User: The target is the flagellar protein FliJ from Solirubrobacterales, possibly just one domain of it.

Target sequence: METPFRFGLERVREIRAHDEQQAKERFAASLNERLRAEAVLRAAQERLDDARGPGAPAAPVAVSGQTLLARQAWVDRLQRSREDAQRRLQGTDEDLRRVRVELTDASRRREVLDKLKERQREAHRQAAERRESAALDEMALAVHSRRRAAA

Starting minibinder sequence: SRREELEKELADEQQEKKNSENLMESILKFPDENGVTKEIAEDFAALARPVIEKIKEEIEEVKAKL

Where does the binder sit?

Expert: Its two helices and connecting loop cover a target loop, R6 to L9, and two helical stretches, R11 to R16 and R109 to Q120. The site mixes hydrophobic side chains with arginines. All structures and binding effects here are computed rather than measured.

User: What does N19S do?

Expert: N19, on binder helix 1, grazes target R6 and G8. The mutation is predicted to be beneficial and is carried forward. S19 and binder Q15 both settle against target R6, perhaps because serine leaves the arginine more room.

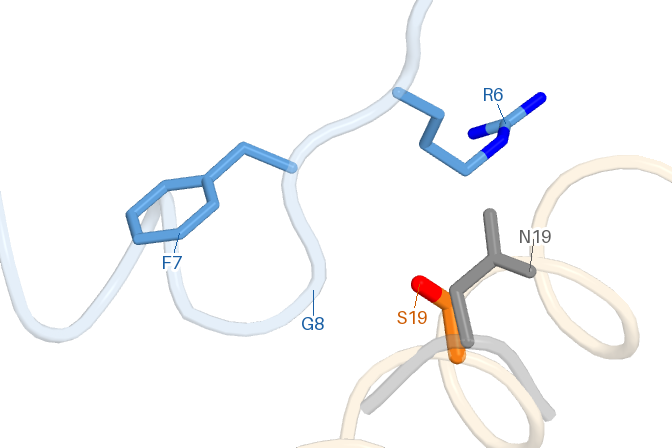
N19S beside target R6, F7 and G8, with the old side chain gray, the new one orange and target residues blue. Each close-up shows one of several predicted models, with close polar atoms joined by dashes; some don't hold up in repeat predictions, and the text doesn't count them.

User: What about D43G, F44Y and A48S together?

Expert: On helix 2, D43 forms salt bridges with target R16 and R109, F44 rests on target V112 and L113, and A48 brushes target L9 and V12. This candidate is predicted to bind worse and is dropped. The binder sits differently, with Y44 against target F27, R100 and L103, and G43 and S48 skimming target L31 and R100, respectively. Losing an acid while adding hydroxyls may make the original site less suitable.

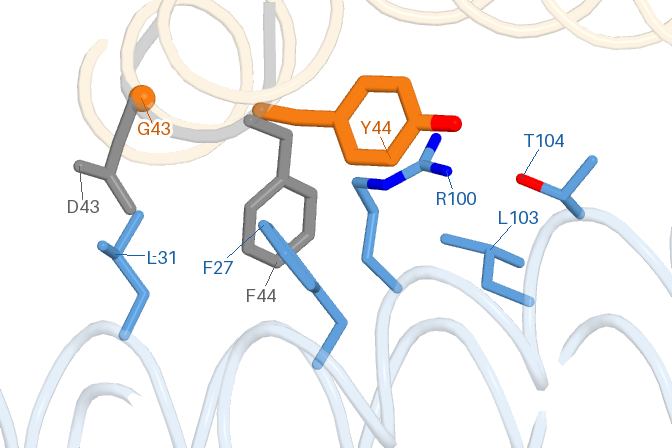
F44Y and D43G near target F27, L31, R100 and L103, with the old binder laid onto the new pose.

User: And S20T, D43Q and L47T?

Expert: S20 hydrogen-bonds to the target's G8 backbone, D43 pairs with its two arginines, and L47 covers target V12, I15 and R16. The candidate comes out far behind in the prediction, with no reliable placement. Lost charge and hydrophobic surface could both contribute.

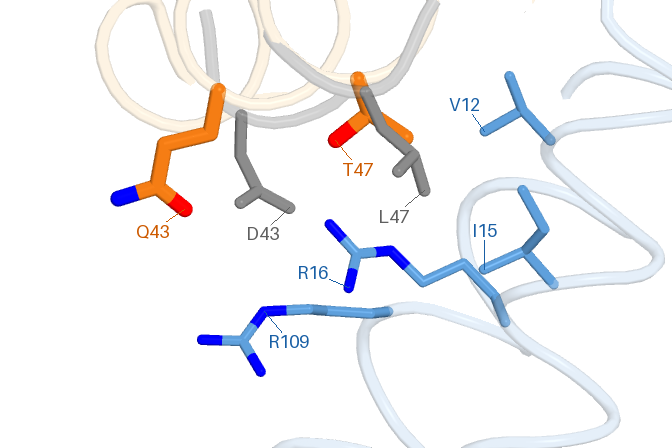
L47T and D43Q laid onto the earlier pose, near target V12, I15, R16 and R109.

User: How does V36L fare?

Expert: V36, in the binder's loop, only just reaches target V112. The mutation is predicted to be neutral, so valine stays. Leucine also reaches target L116, but both contacts are probably too light to matter.

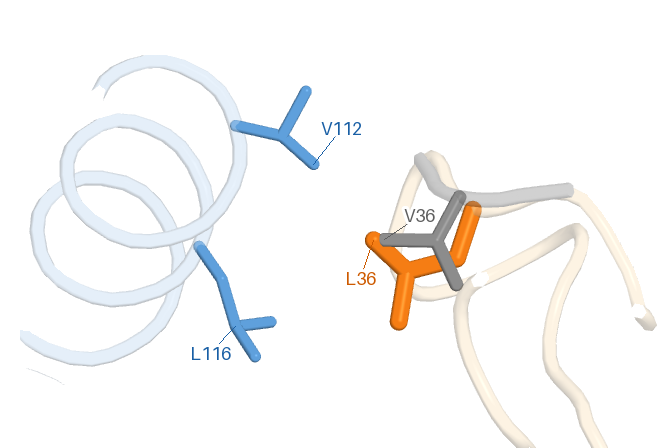
V36L beside target V112 and L116.

User: What happens with D12R, L23M and I55Y?

Expert: On helix 1, D12 grazes target R6 and L23 nestles against target F7, G8 and L9. On helix 2, I55 lies along target R11. This is expected to be a much weaker binder. R12 has no lasting contact, M23 trades target F7 for L116 and Q120, and Y55 hardly meets target R11. Binder E16 and E58 lose their salt bridges to that arginine, with E16 turning to target R6. The disruption around target R11 may explain the drop.

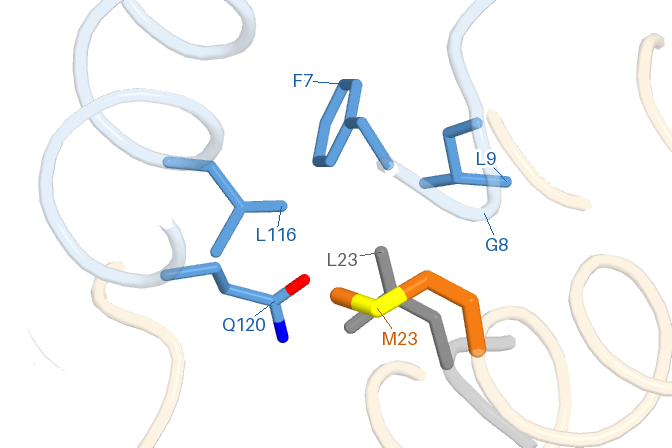
L23M among target F7, G8, L9, L116 and Q120.

User: What about E13L alone?

Expert: E13, on helix 1, has no consistent target contact. The change is computed to be unfavorable and is set aside. L13 brushes target R11, while binder N34 loses its packing against target L116. These small shifts offer no clear explanation.

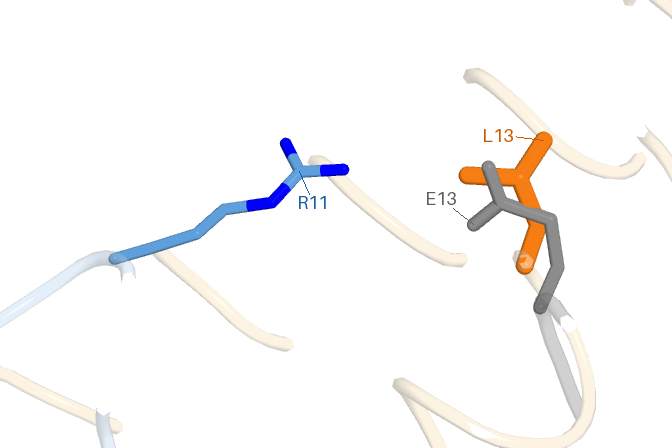
E13L beside target R11.

User: And Q15D, L23S and V51Y?

Expert: Q15 leans on target R6, L23 on the target's loop, and V51, from helix 2, on target R11. Together the mutations are predicted to be strongly deleterious, and the binder's position becomes uncertain. Serine may leave the loop poorly covered and tyrosine may crowd the arginine, but their effects cannot be separated.

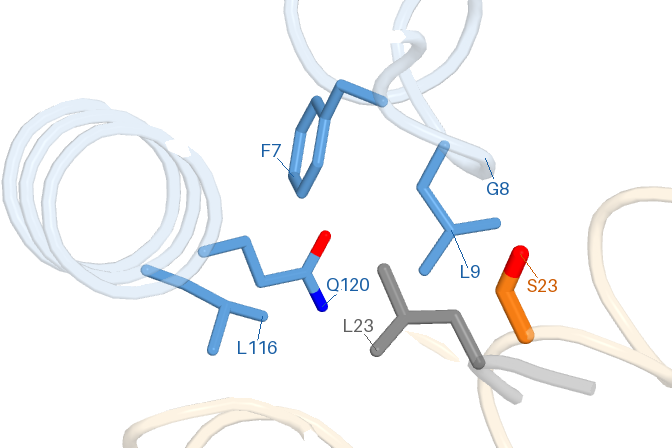
L23S among target F7, G8, L9, L116 and Q120.

User: What does S19T do?

Expert: S19 rests against target R6. The candidate comes out level in the prediction, so serine stays. T19 contacts target R6 and G8, and binder D12 gains a salt bridge to that arginine. These additions may be too exposed to water to contribute much.

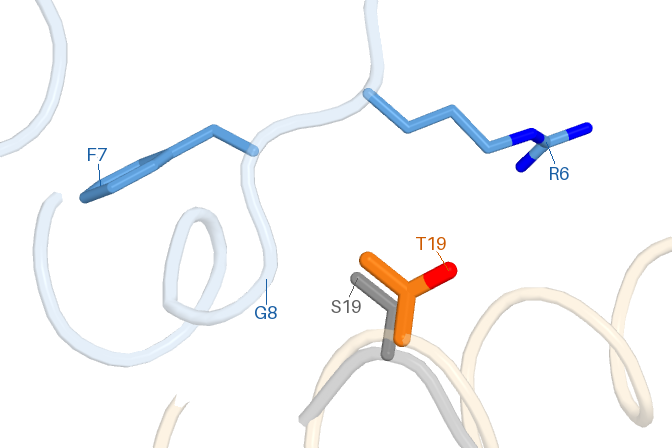
S19T beside target R6, F7 and G8.

User: How about V36F?

Expert: V36 has only its glancing contact with target V112. With phenylalanine, the design is predicted to bind worse. The ring presses on target V112 and L116, binder I27 gains target L116, and binder D43 adds a backbone hydrogen bond with target R16. However, binder N34 loses target L116, and binder F44 trades target V112 for L9. The ring may displace neighbors that fit better without it.

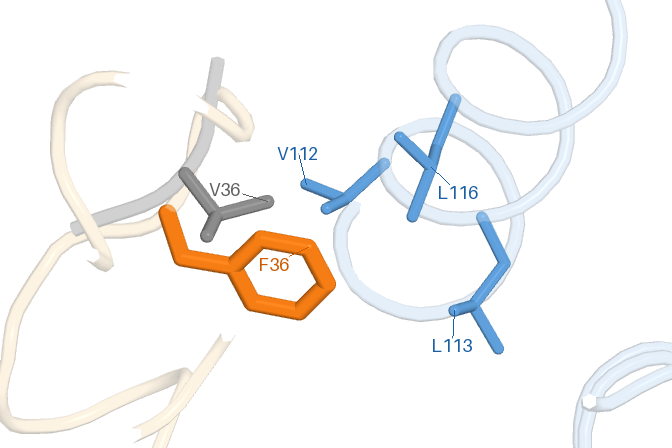
V36F beside target V112, L113 and L116.

User: What about D43V, F44M and E58W?

Expert: D43 pairs with target R16 and R109, F44 covers target V112 and L113, and E58, farther along helix 2, forms a salt bridge with target R11. The combination is computed to be highly unfavorable. No dependable complex emerges, possibly because two acids facing target arginines disappear at once.

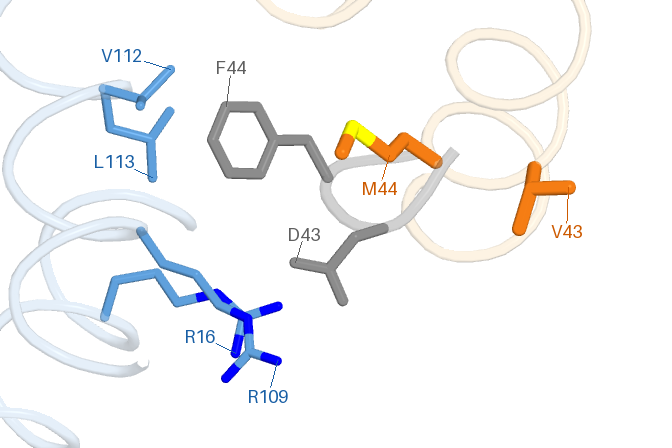
F44M and D43V laid onto the earlier pose, near target R16, R109, V112 and L113.

User: And E33K, N34H and D43K?

Expert: In the binder's loop, E33 skims target R119 and N34 lies against target L116, while D43 holds its salt bridges from helix 2. This candidate is predicted to bind far worse and cannot be placed with confidence. Replacing acids with lysines near target arginines plausibly introduces repulsion.

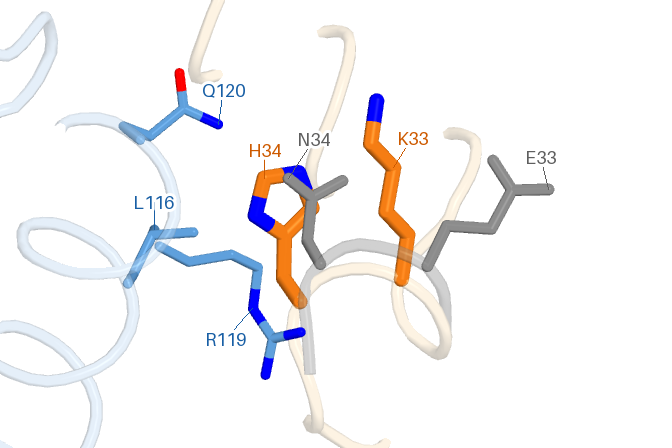
N34H and E33K laid onto the earlier pose, near target L116, R119 and Q120.

User: What does K54W do?

Expert: K54, on helix 2, makes faint contact with target R11. The mutation is predicted to be severely deleterious, leaving no well-defined binding arrangement. The bulky ring might disturb the packing around that arginine, though the old contact alone does not explain so large an effect.

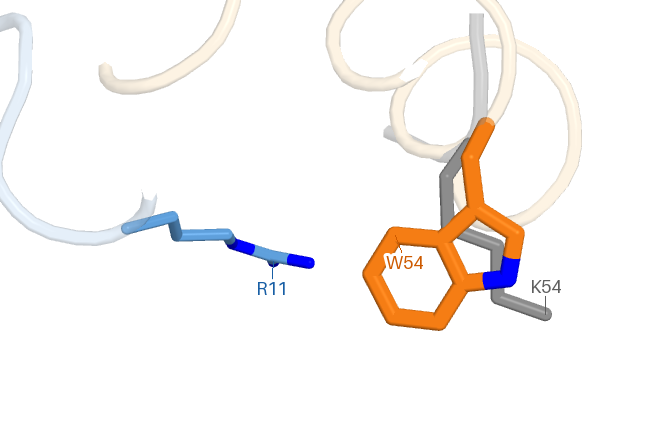
K54W laid onto the earlier pose, near target R11.

User: How do E13L, S19N and F44I fare together?

Expert: E13 has no regular partner, S19 rests on target R6, and F44 covers target V112 and L113. The candidate comes out ahead in the prediction and becomes the best design so far, with all three mutations kept.

L13 grazes target R11, the restored N19 grazes target R6 and G8, and I44 sits against target L113. Binder I27 gains target L116 and binder V51 gains target V12, while binder Q15, I40 and L47 lose their packing with target R6, V112 and R16, respectively. A smaller hydrophobic residue at 44 may let the helices seat differently. Still, F44I is never tested alone, so the gain belongs to the combination, even though L13 and N19 are each disfavored in earlier comparisons.

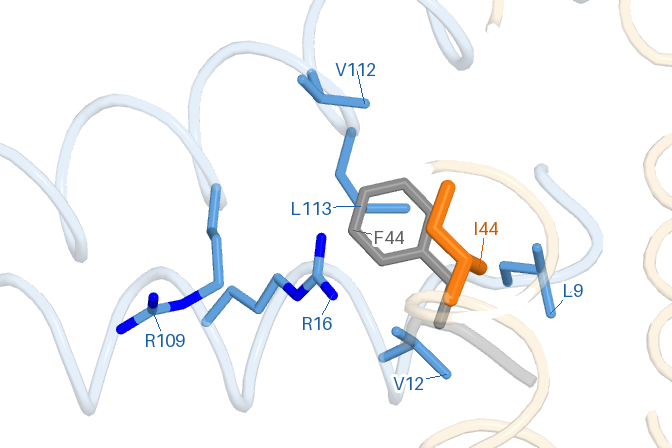
F44I among target L9, V12, R16, R109, V112 and L113.

User: What about E58W on that design?

Expert: E58 forms a salt bridge with target R11. The mutation is computed to make little difference, so glutamate stays. W58 lies against the same arginine, and binder L47 regains target R16. Aromatic rings can pack well on arginine, which may offset the lost charge pair.

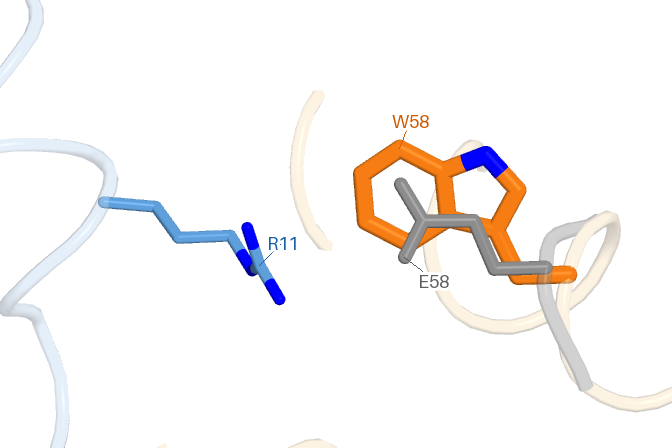
E58W beside target R11.

User: And A48M?

Expert: In the earlier structures and here, A48 lightly contacts target L9 and V12. The methionine variant is expected to be a far weaker binder, and it finds no convincing position on the target. Alanine probably occupies a space too tight for a long side chain.

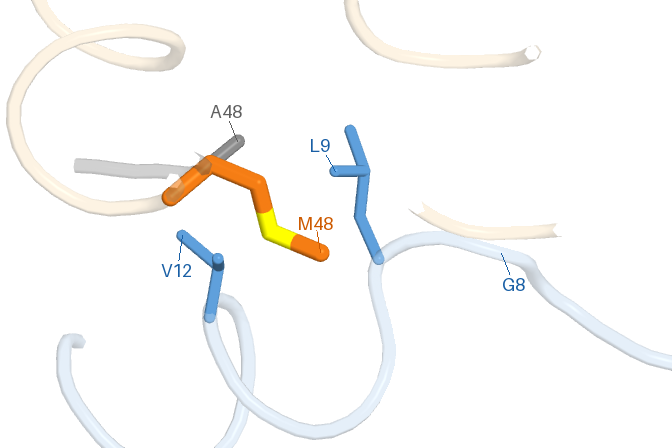
A48M beside target G8, L9 and V12.

User: What happens with A11E, N19D and R49K?

Expert: Binder A11 and R49 make no sustained target contact, and N19 brushes target R6 and G8. The set is predicted to be neutral and is not kept. D19 retains the light contacts, while binder E11 and K49 stay unengaged, which likely explains the tolerance.

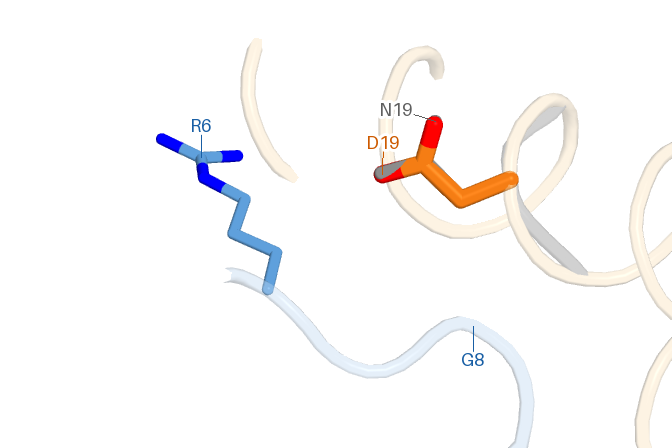
N19D beside target R6 and G8.

User: How does I27L compare?

Expert: I27, on helix 1, sits against target L116. The candidate is predicted to bind about as well, and isoleucine stays. Leucine keeps that contact, suggesting that either hydrophobic shape fits.

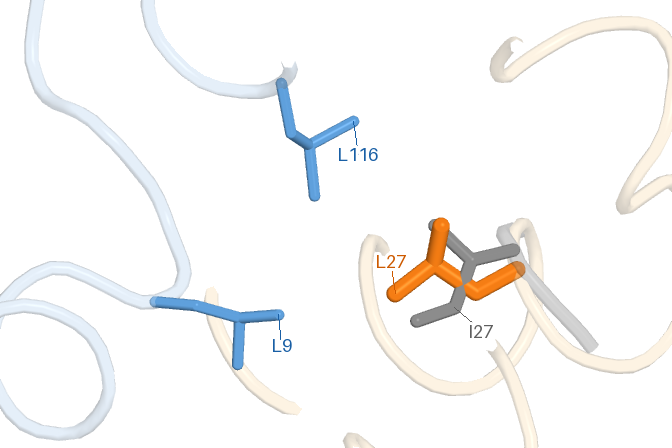
I27L beside target L9 and L116.

User: What about E16F, S20Q and V51W?

Expert: Binder E16 lies along target R11 and forms a salt bridge with it, S20 bonds to the target's G8 backbone, and V51 contacts target R11 and V12. This candidate falls far behind in the prediction, without a trustworthy pose. Three larger side chains may overfill the interface, and a charge pair is removed too.

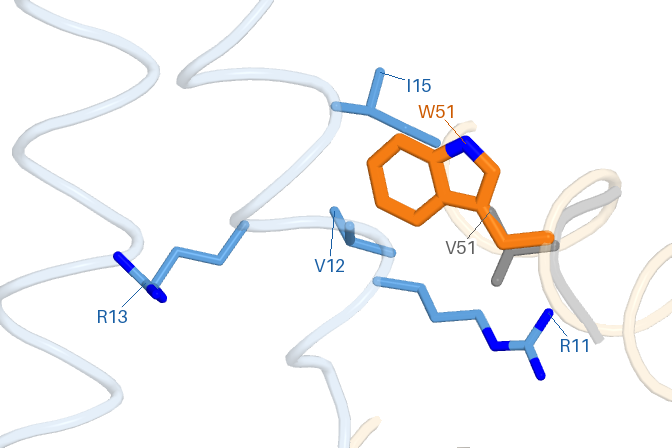
V51W laid onto the earlier pose, near target R11, V12, R13 and I15.

User: And Q14K, S20A and V36L?

Expert: Q14, on helix 1, has no stable target contact, S20 makes its hydrogen bond to target G8, and V36 skims target V112. The computed result is essentially unchanged, so none is adopted. K14 remains unengaged, A20 grazes target G8 and L9, and L36 still skims target V112. Small size may matter more at position 20 than the hydrogen bond.

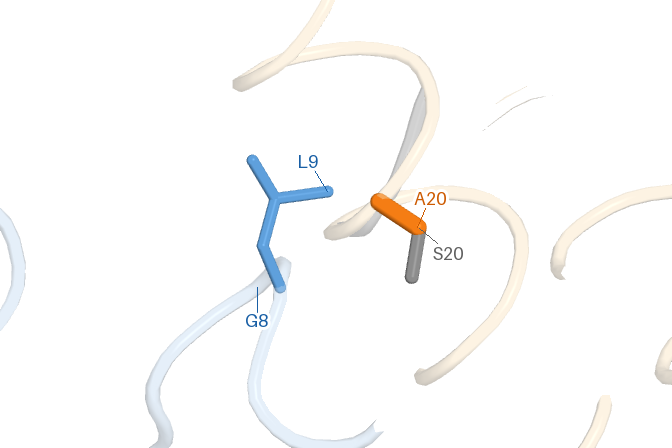
S20A beside target G8 and L9.

User: Which design ranks best overall?

Expert: It is the one differing from the start by E13L and F44I, with asparagine back at position 19. It is predicted to bind far better than the starting design, and its interface is modelled with confidence.

Final sequence: SRREELEKELADLQQEKKNSENLMESILKFPDENGVTKEIAEDIAALARPVIEKIKEEIEEVKAKL

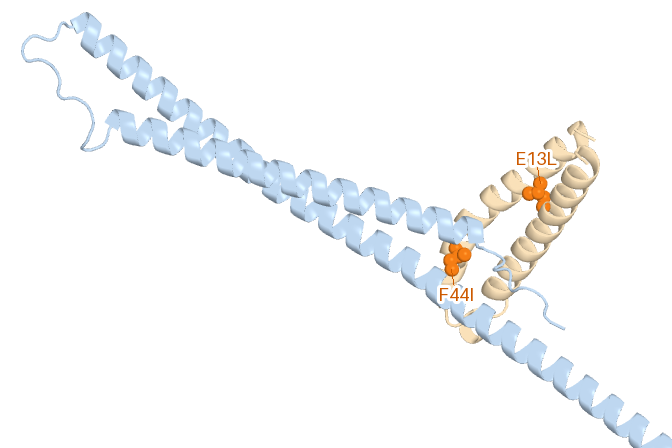
The whole final complex, with the target pale blue, the binder pale orange and the side chains changed by E13L and F44I as orange spheres.

User: What does this target want from a binder?

Expert: The predictions favor a face of medium-sized aliphatic side chains: L23 on target F7 to L9 and Q120, isoleucine or leucine at 27 on target L116, I44 on target L113, L47 on target V12 and I15, and V51 and I55 along target R11. Around this face they favor acids, with D43 meeting target R16, and E16 and E58 meeting target R11, although tryptophan also serves at 58. In the binder's loop, N34 rests on target L116 and hydrogen-bonds with target R119 and Q120.

They also favor small residues at binder positions 20 and 48. They argue against bulk at 36, 48 and 54, where phenylalanine, methionine and tryptophan, respectively, are each unfavorable alone. With less certainty, since the evidence comes from combined mutations, they discourage removing the acid at 43, making 23 or 47 polar, or putting a large aromatic at 51.